# Fitting a nanobody to the surface of DsbE

How can a binder cover oily side chains while accommodating the charged groups beside them? This site on the bacterial thiol:disulfide interchange protein DsbE poses that problem: a helix mixes leucines and methionine with an aspartate, and nearby loops offer both hydrophobic side chains and polar backbone.

Target sequence: MLTQGKPVLLSVWATWCPACRAEHQYLNRLAAQGIRIVGLNYKDDRAKAIAWLRELGNPYALSLSDGDGMLGLDLGVYGAPETFLIDGKGIIRYRHAGDLNDRVWESEIRPLWDKYSKEAGQ

Starting nanobody sequence: EVQLVESGGGLVQPGGSLTLSCAASGFAVSDRFMAWYRQAPGKKRELVAGINTAGETGYMDSVKGRFTISRDNAKNSVYLQMNSLRAEDTAVYYCAAKEPYRVFSYYWGQGTLVTVSS

Numbering runs sequentially along each chain and follows no antibody scheme. All structures and binding outcomes here are computed, not measured. Each round makes one edit to the incumbent, the best design so far, and the edit is carried forward only if it improves the prediction.

## Round 1

The binder's Glu56, in CDR2, lies against target Tyr78 and hydrogen-bonds to it. With Glu56Arg, would the binder be expected to hold on more firmly?

Yes, the predicted hold is firmer, and the edit is kept. Arg56 still rests on Tyr78 but makes no hydrogen bond to it. Its broad, positive guanidinium group may suit an aromatic ring better than a carboxylate does.

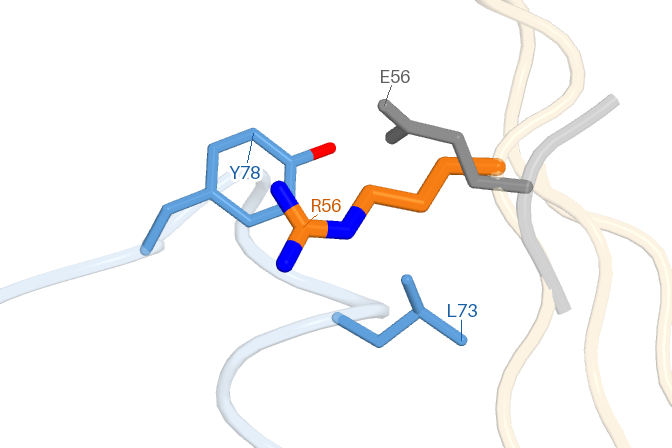
Glu56Arg beside target Leu73 and Tyr78, with the old side chain gray, the new one orange and target residues blue. Only one of the repeated predictions is pictured each time, with dashes for its possible hydrogen bonds; the description keeps to bonds found in a majority of the models.

## Round 2

In CDR3, Arg102 leans on target Ile91 and hydrogen-bonds to the backbone of target Lys89. If we introduce Arg102Leu, does predicted binding go down?

Yes, it drops. Leucine keeps the Ile91 contact, but its side chain cannot donate the hydrogen bond, which probably accounts for the loss.

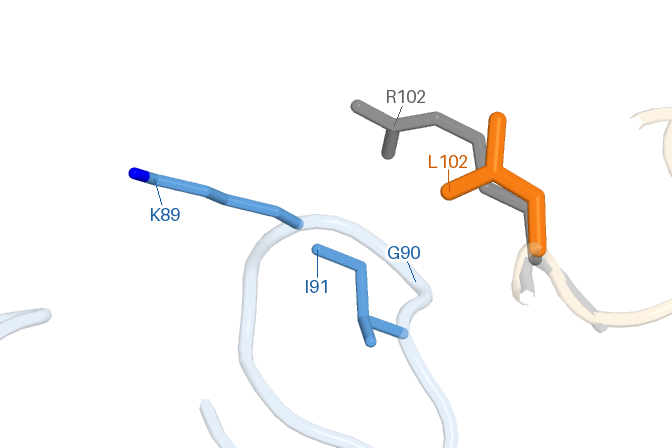
Arg102Leu with target Lys89, Gly90 and Ile91.

## Round 3

Val103 of CDR3 nestles among target Leu2, Ile86, Gly90 and Ile92, pairing its backbone with that of Gly90. Does Val103Phe leave modelled binding better or worse?

Worse. The backbone bond survives and the ring reaches target Leu10 and Leu75, but packing against Gly90 and Ile92 is lost. Compact valine seems to fit this loop more closely.

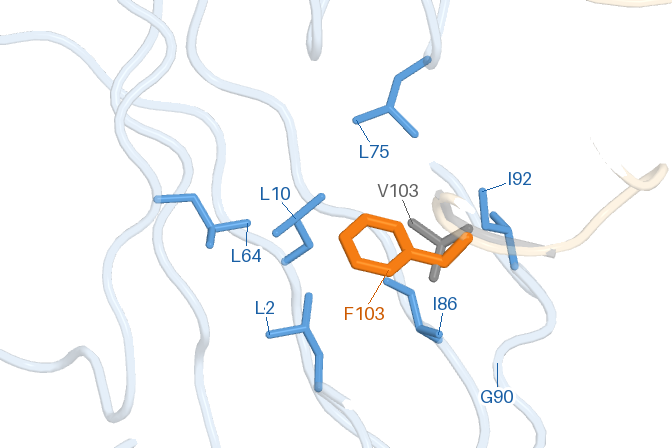
Val103Phe among target residues including Leu10, Leu75, Ile86, Gly90 and Ile92.

## Round 4

Gly50, in CDR2, only grazes target Met70 and Leu73. Does Gly50Arg weaken predicted binding?

Yes, greatly. The variant has no reliably modelled placement on the target. Glycine has no side chain, so a long, charged replacement may obstruct the approach to the helix.

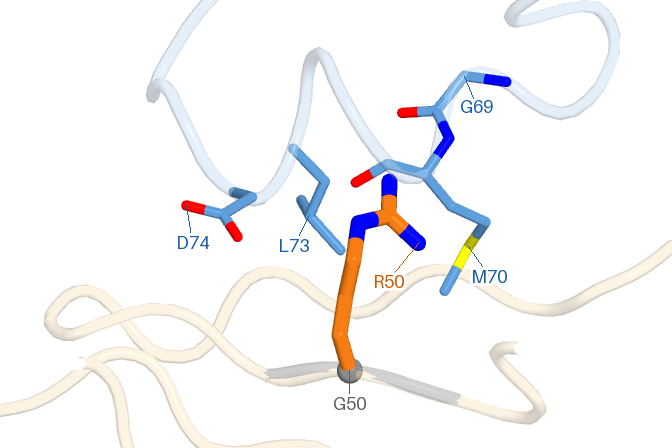
Gly50Arg laid onto the incumbent's pose, near target Gly69, Met70, Leu73 and Asp74.

## Round 5

The incumbent's Arg56 rests against target Tyr78. After Arg56Asn, is the nanobody predicted to bind more or less avidly?

Less avidly, it seems. Asparagine hydrogen-bonds to Tyr78 but gives up the packing, suggesting that covering this ring is worth more than bonding to the residue.

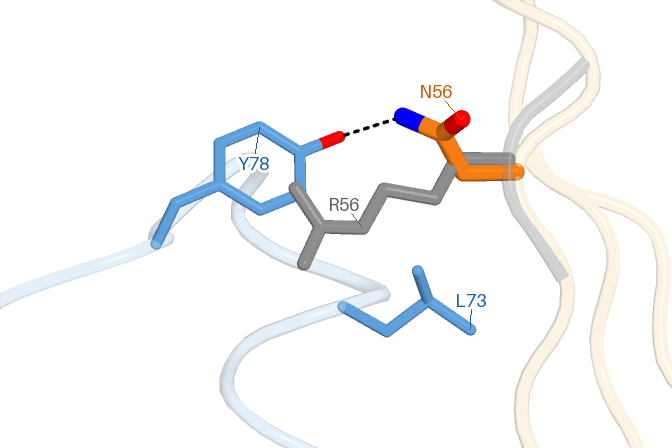
Arg56Asn next to target Leu73 and Tyr78.

## Round 6

Phe104, in CDR3, presses against target Leu40, Leu71, Asp74 and Leu75. With Phe104Leu, would the modelled grip be firmer?

No, it would be far weaker. Leucine only skims Leu71 and Asp74. It is hydrophobic too, but apparently lacks the reach and breadth to fill the space the ring occupies.

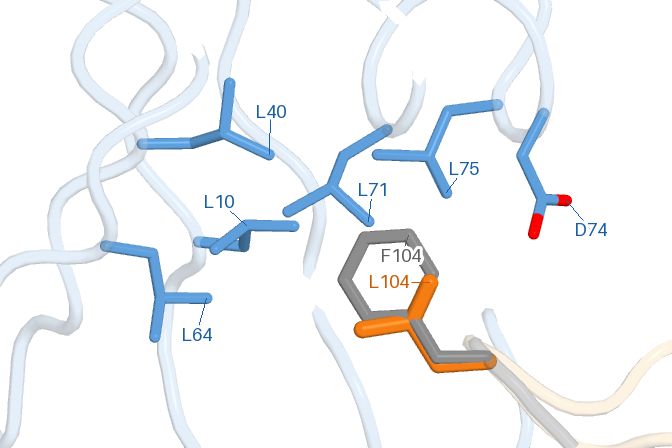
Phe104Leu amid target Leu10, Leu40, Leu64, Leu71, Asp74 and Leu75.

## Round 7

Lys98 of CDR3 lies against target Asp74 and forms a salt bridge with it. If we introduce Lys98Asn, does predicted binding fall?

No, it rises, and this variant becomes the incumbent. Asn98 has only a glancing contact with Asp74. Elsewhere, binder Asn52 now packs against target Leu73 and hydrogen-bonds to its backbone, while binder Asp61 stops packing against target Asp68. The shorter side chain may let the binder settle differently on the helix, outweighing the lost salt bridge.

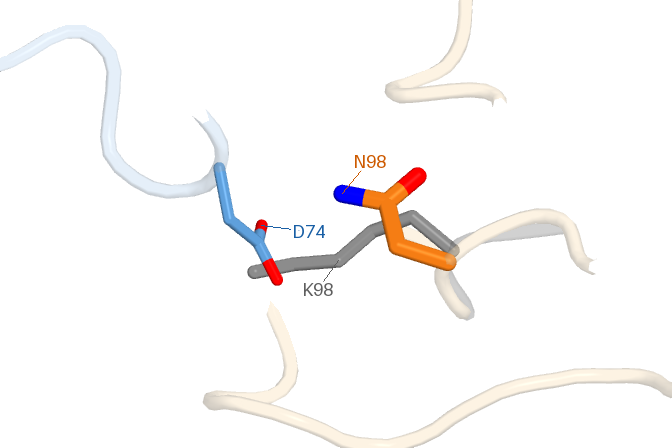
Lys98Asn beside target Asp74.

## Round 8

The binder's Gly50 makes only faint contact with target Met70 and Leu73. Is Gly50His expected to bind better or worse than the incumbent?

Far worse. No dependable bound arrangement emerges. Histidine is shorter than arginine and usually neutral, which points to bulk as a likelier obstacle than charge.

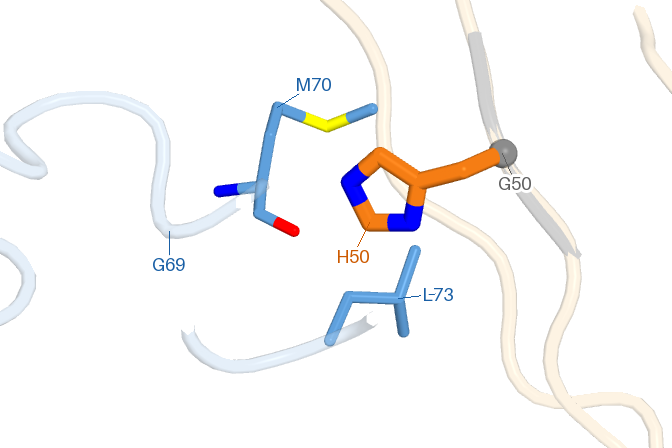
Gly50His superimposed on the incumbent's pose, with target Gly69, Met70 and Leu73.

## Round 9

Binder Arg102 still bonds to the backbone of target Lys89 and touches target Ile91. Does Arg102Trp weaken computed binding?

Yes, it does. Tryptophan spreads over target Lys89, Gly90 and Ile91, yet the hydrogen bond disappears. As with leucine, packing seems unable to replace it.

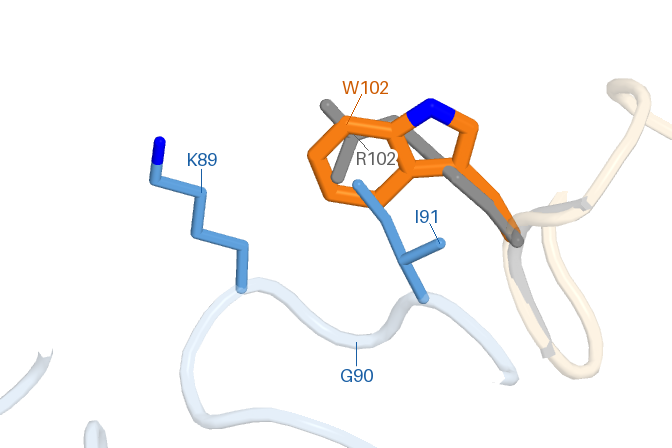
Arg102Trp alongside target Lys89, Gly90 and Ile91.

## Round 10

In the incumbent, Phe104 sits against target Leu71, Asp74 and Leu75. After Phe104Ala, is predicted binding tighter or looser?

Much looser, it appears. The binder can no longer be placed with confidence. Alanine removes the whole ring, probably taking away a central hydrophobic anchor.

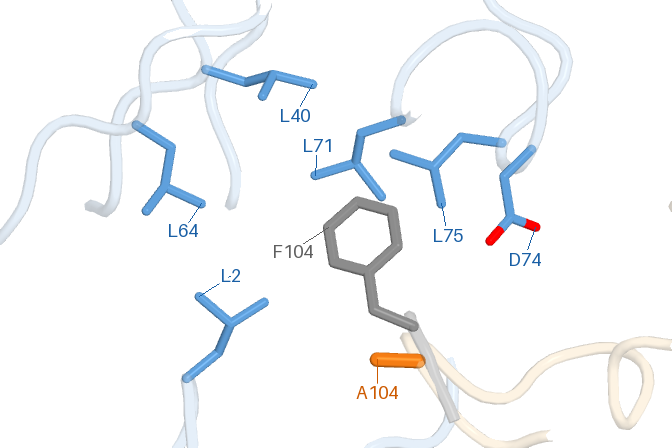
Phe104Ala among target Leu2, Leu40, Leu64, Leu71, Asp74 and Leu75.

## Round 11

Binder Gly50 lies just within reach of target Met70 and Leu73. Would Gly50Met give a firmer predicted hold?

No, a far weaker one. The modelling finds no convincing complex. Even a flexible, uncharged side chain that matches its oily neighbours seems too large for this spot.

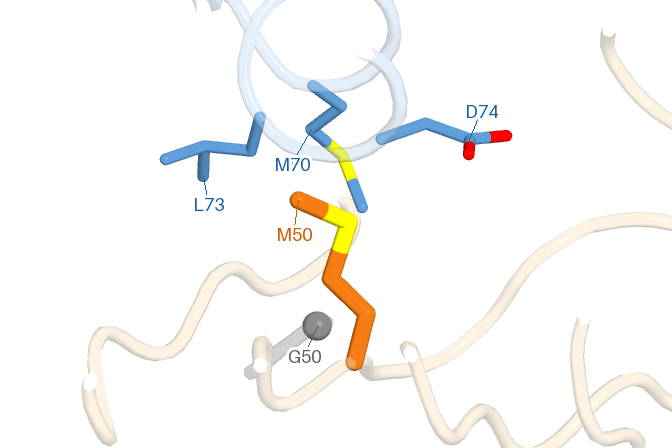
Gly50Met near target Met70, Leu73 and Asp74.

## Round 12

Thr57, in CDR2, brushes target Leu73. If we introduce Thr57Met, does modelled binding go down?

No, it holds steady, and the incumbent stays. Methionine touches Leu73 just as lightly, so this position probably lies at the margin of the interface.

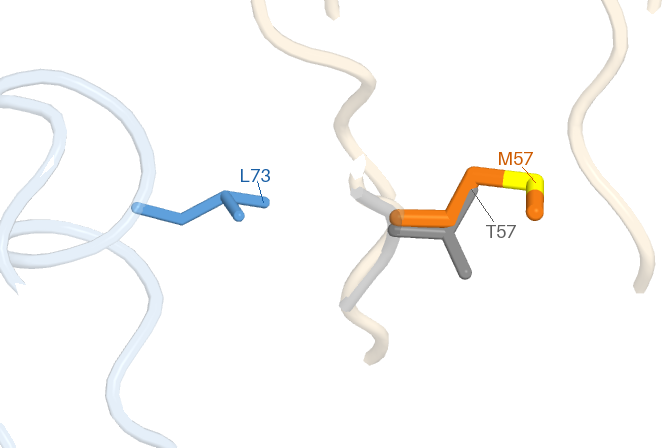
Thr57Met beside target Leu73.

## Round 13

Phe33, in CDR1, covers target Leu73 and Asp74. Does Phe33Asp leave predicted binding better or worse?

Far worse. No trustworthy pose is found. The likely cost is twofold: the edit strips a hydrophobic partner from Leu73 and would bring a negative charge close to Asp74.

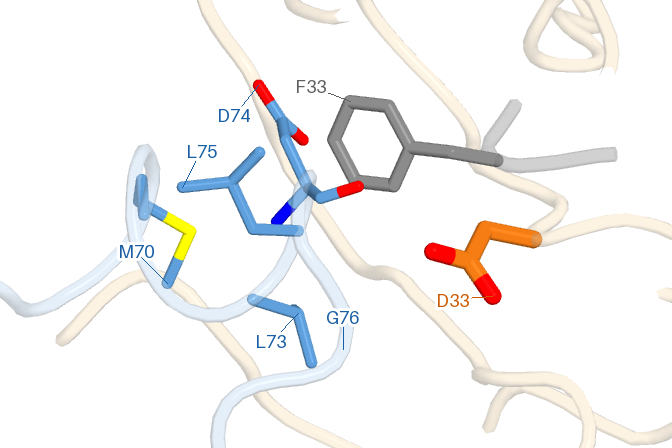
Phe33Asp with target Met70, Leu73, Asp74, Leu75 and Gly76.

## Round 14

Tyr59 of CDR2 makes slight contact with target Asp68 and Met70. Does Tyr59Ala weaken binding?

No, predicted binding looks unaffected, and the edit is not kept. Alanine still grazes Met70. An aromatic ring so loosely engaged apparently contributes little.

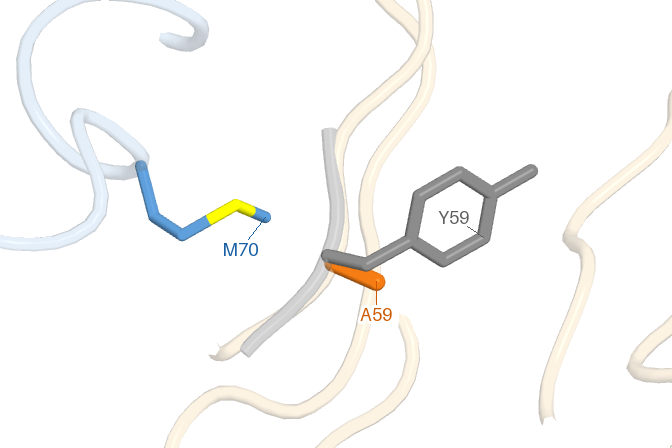
Tyr59Ala next to target Met70.

## Round 15

Glu99, in CDR3, has no consistent contact with the target. After Glu99Ile, is the nanobody predicted to bind more or less avidly?

More avidly, it seems, and the edit joins the incumbent. Isoleucine finds no lasting partner on the target either, and binder Asn52 loses its packing against target Leu73. The contacts do not explain the gain.

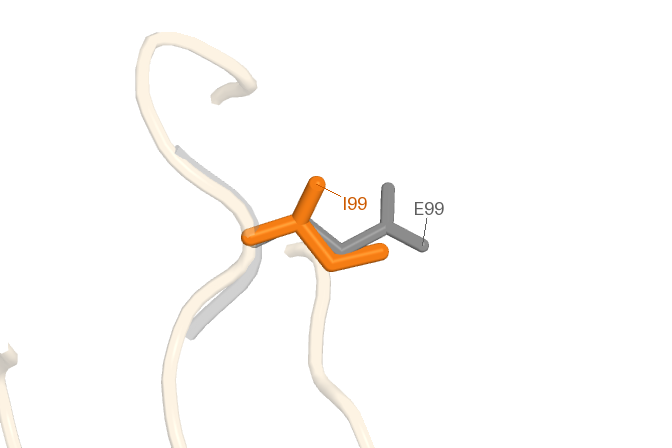
Glu99Ile, with no target residue close enough to be drawn.

## Round 16

Binder Arg56 remains against target Tyr78. With Arg56Phe, would the binder be expected to hold on more firmly?

No, about as firmly as before, so arginine stays. Phenylalanine also lies against Tyr78, while binder Asp61 loses its backbone hydrogen bond with target Asp68. A neutral ring doing as well suggests that a broad, flat surface matters more here than positive charge.

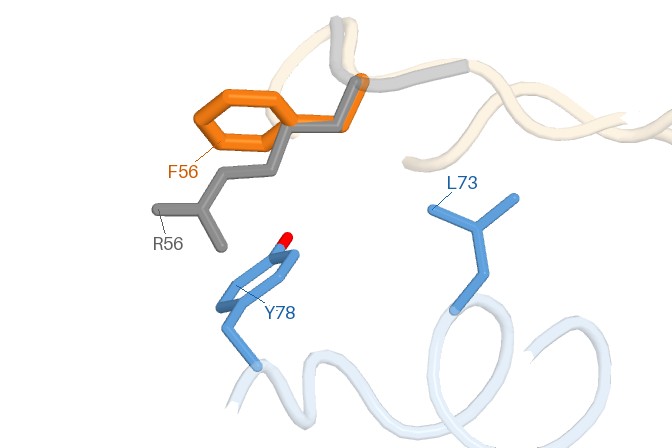
Arg56Phe beside target Leu73 and Tyr78.

## Which design ranks highest?

The best of the series carries Glu56Arg/Lys98Asn/Glu99Ile. It is predicted to bind far better than the starting design, and its interface is modelled with confidence.

Final sequence: EVQLVESGGGLVQPGGSLTLSCAASGFAVSDRFMAWYRQAPGKKRELVAGINTAGRTGYMDSVKGRFTISRDNAKNSVYLQMNSLRAEDTAVYYCAANIPYRVFSYYWGQGTLVTVSS

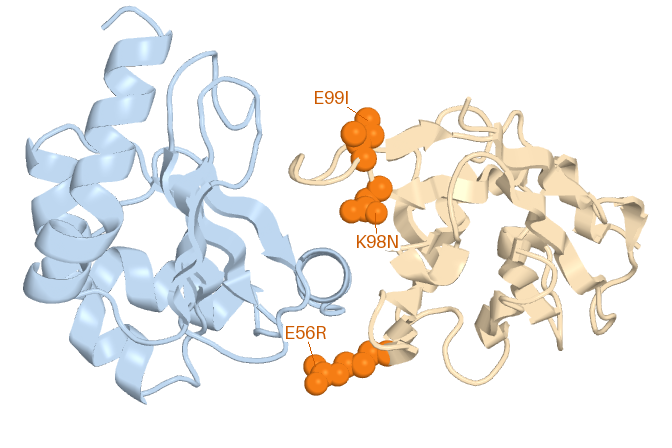
The whole final complex, with the target pale blue, the binder pale orange and side chains that differ from the start as orange spheres.

## What does DsbE want from a binder?

On the target's helix, the predictions favor aromatic packing and a close approach. Binder Phe104 meets target Leu2, Leu10, Leu71, Asp74 and Leu75, and binder Phe33 covers target Leu73 and Asp74. Glycine at binder position 50 appears to supply the clearance.

Along the target's loop, they favor compact Val103 and hydrogen-bonding Arg102 in the binder. Backbone bonds from binder Tyr101 and Val103 to target Ile92 and Gly90, respectively, complete that edge.

Binder position 56 does best with a broad side chain, arginine or phenylalanine, against target Tyr78. Asparagine is preferred to lysine at binder position 98, with target Asp74 still receiving a hydrogen bond from binder Tyr106. Isoleucine is preferred to glutamate at 99 for unclear reasons, and positions 57 and 59 tolerate the edits tried.

The predictions argue most strongly against bulk at binder position 50, a smaller side chain at 104 and aspartate at 33. They also disfavor phenylalanine at 103 and trading the hydrogen bond at 102 for packing alone.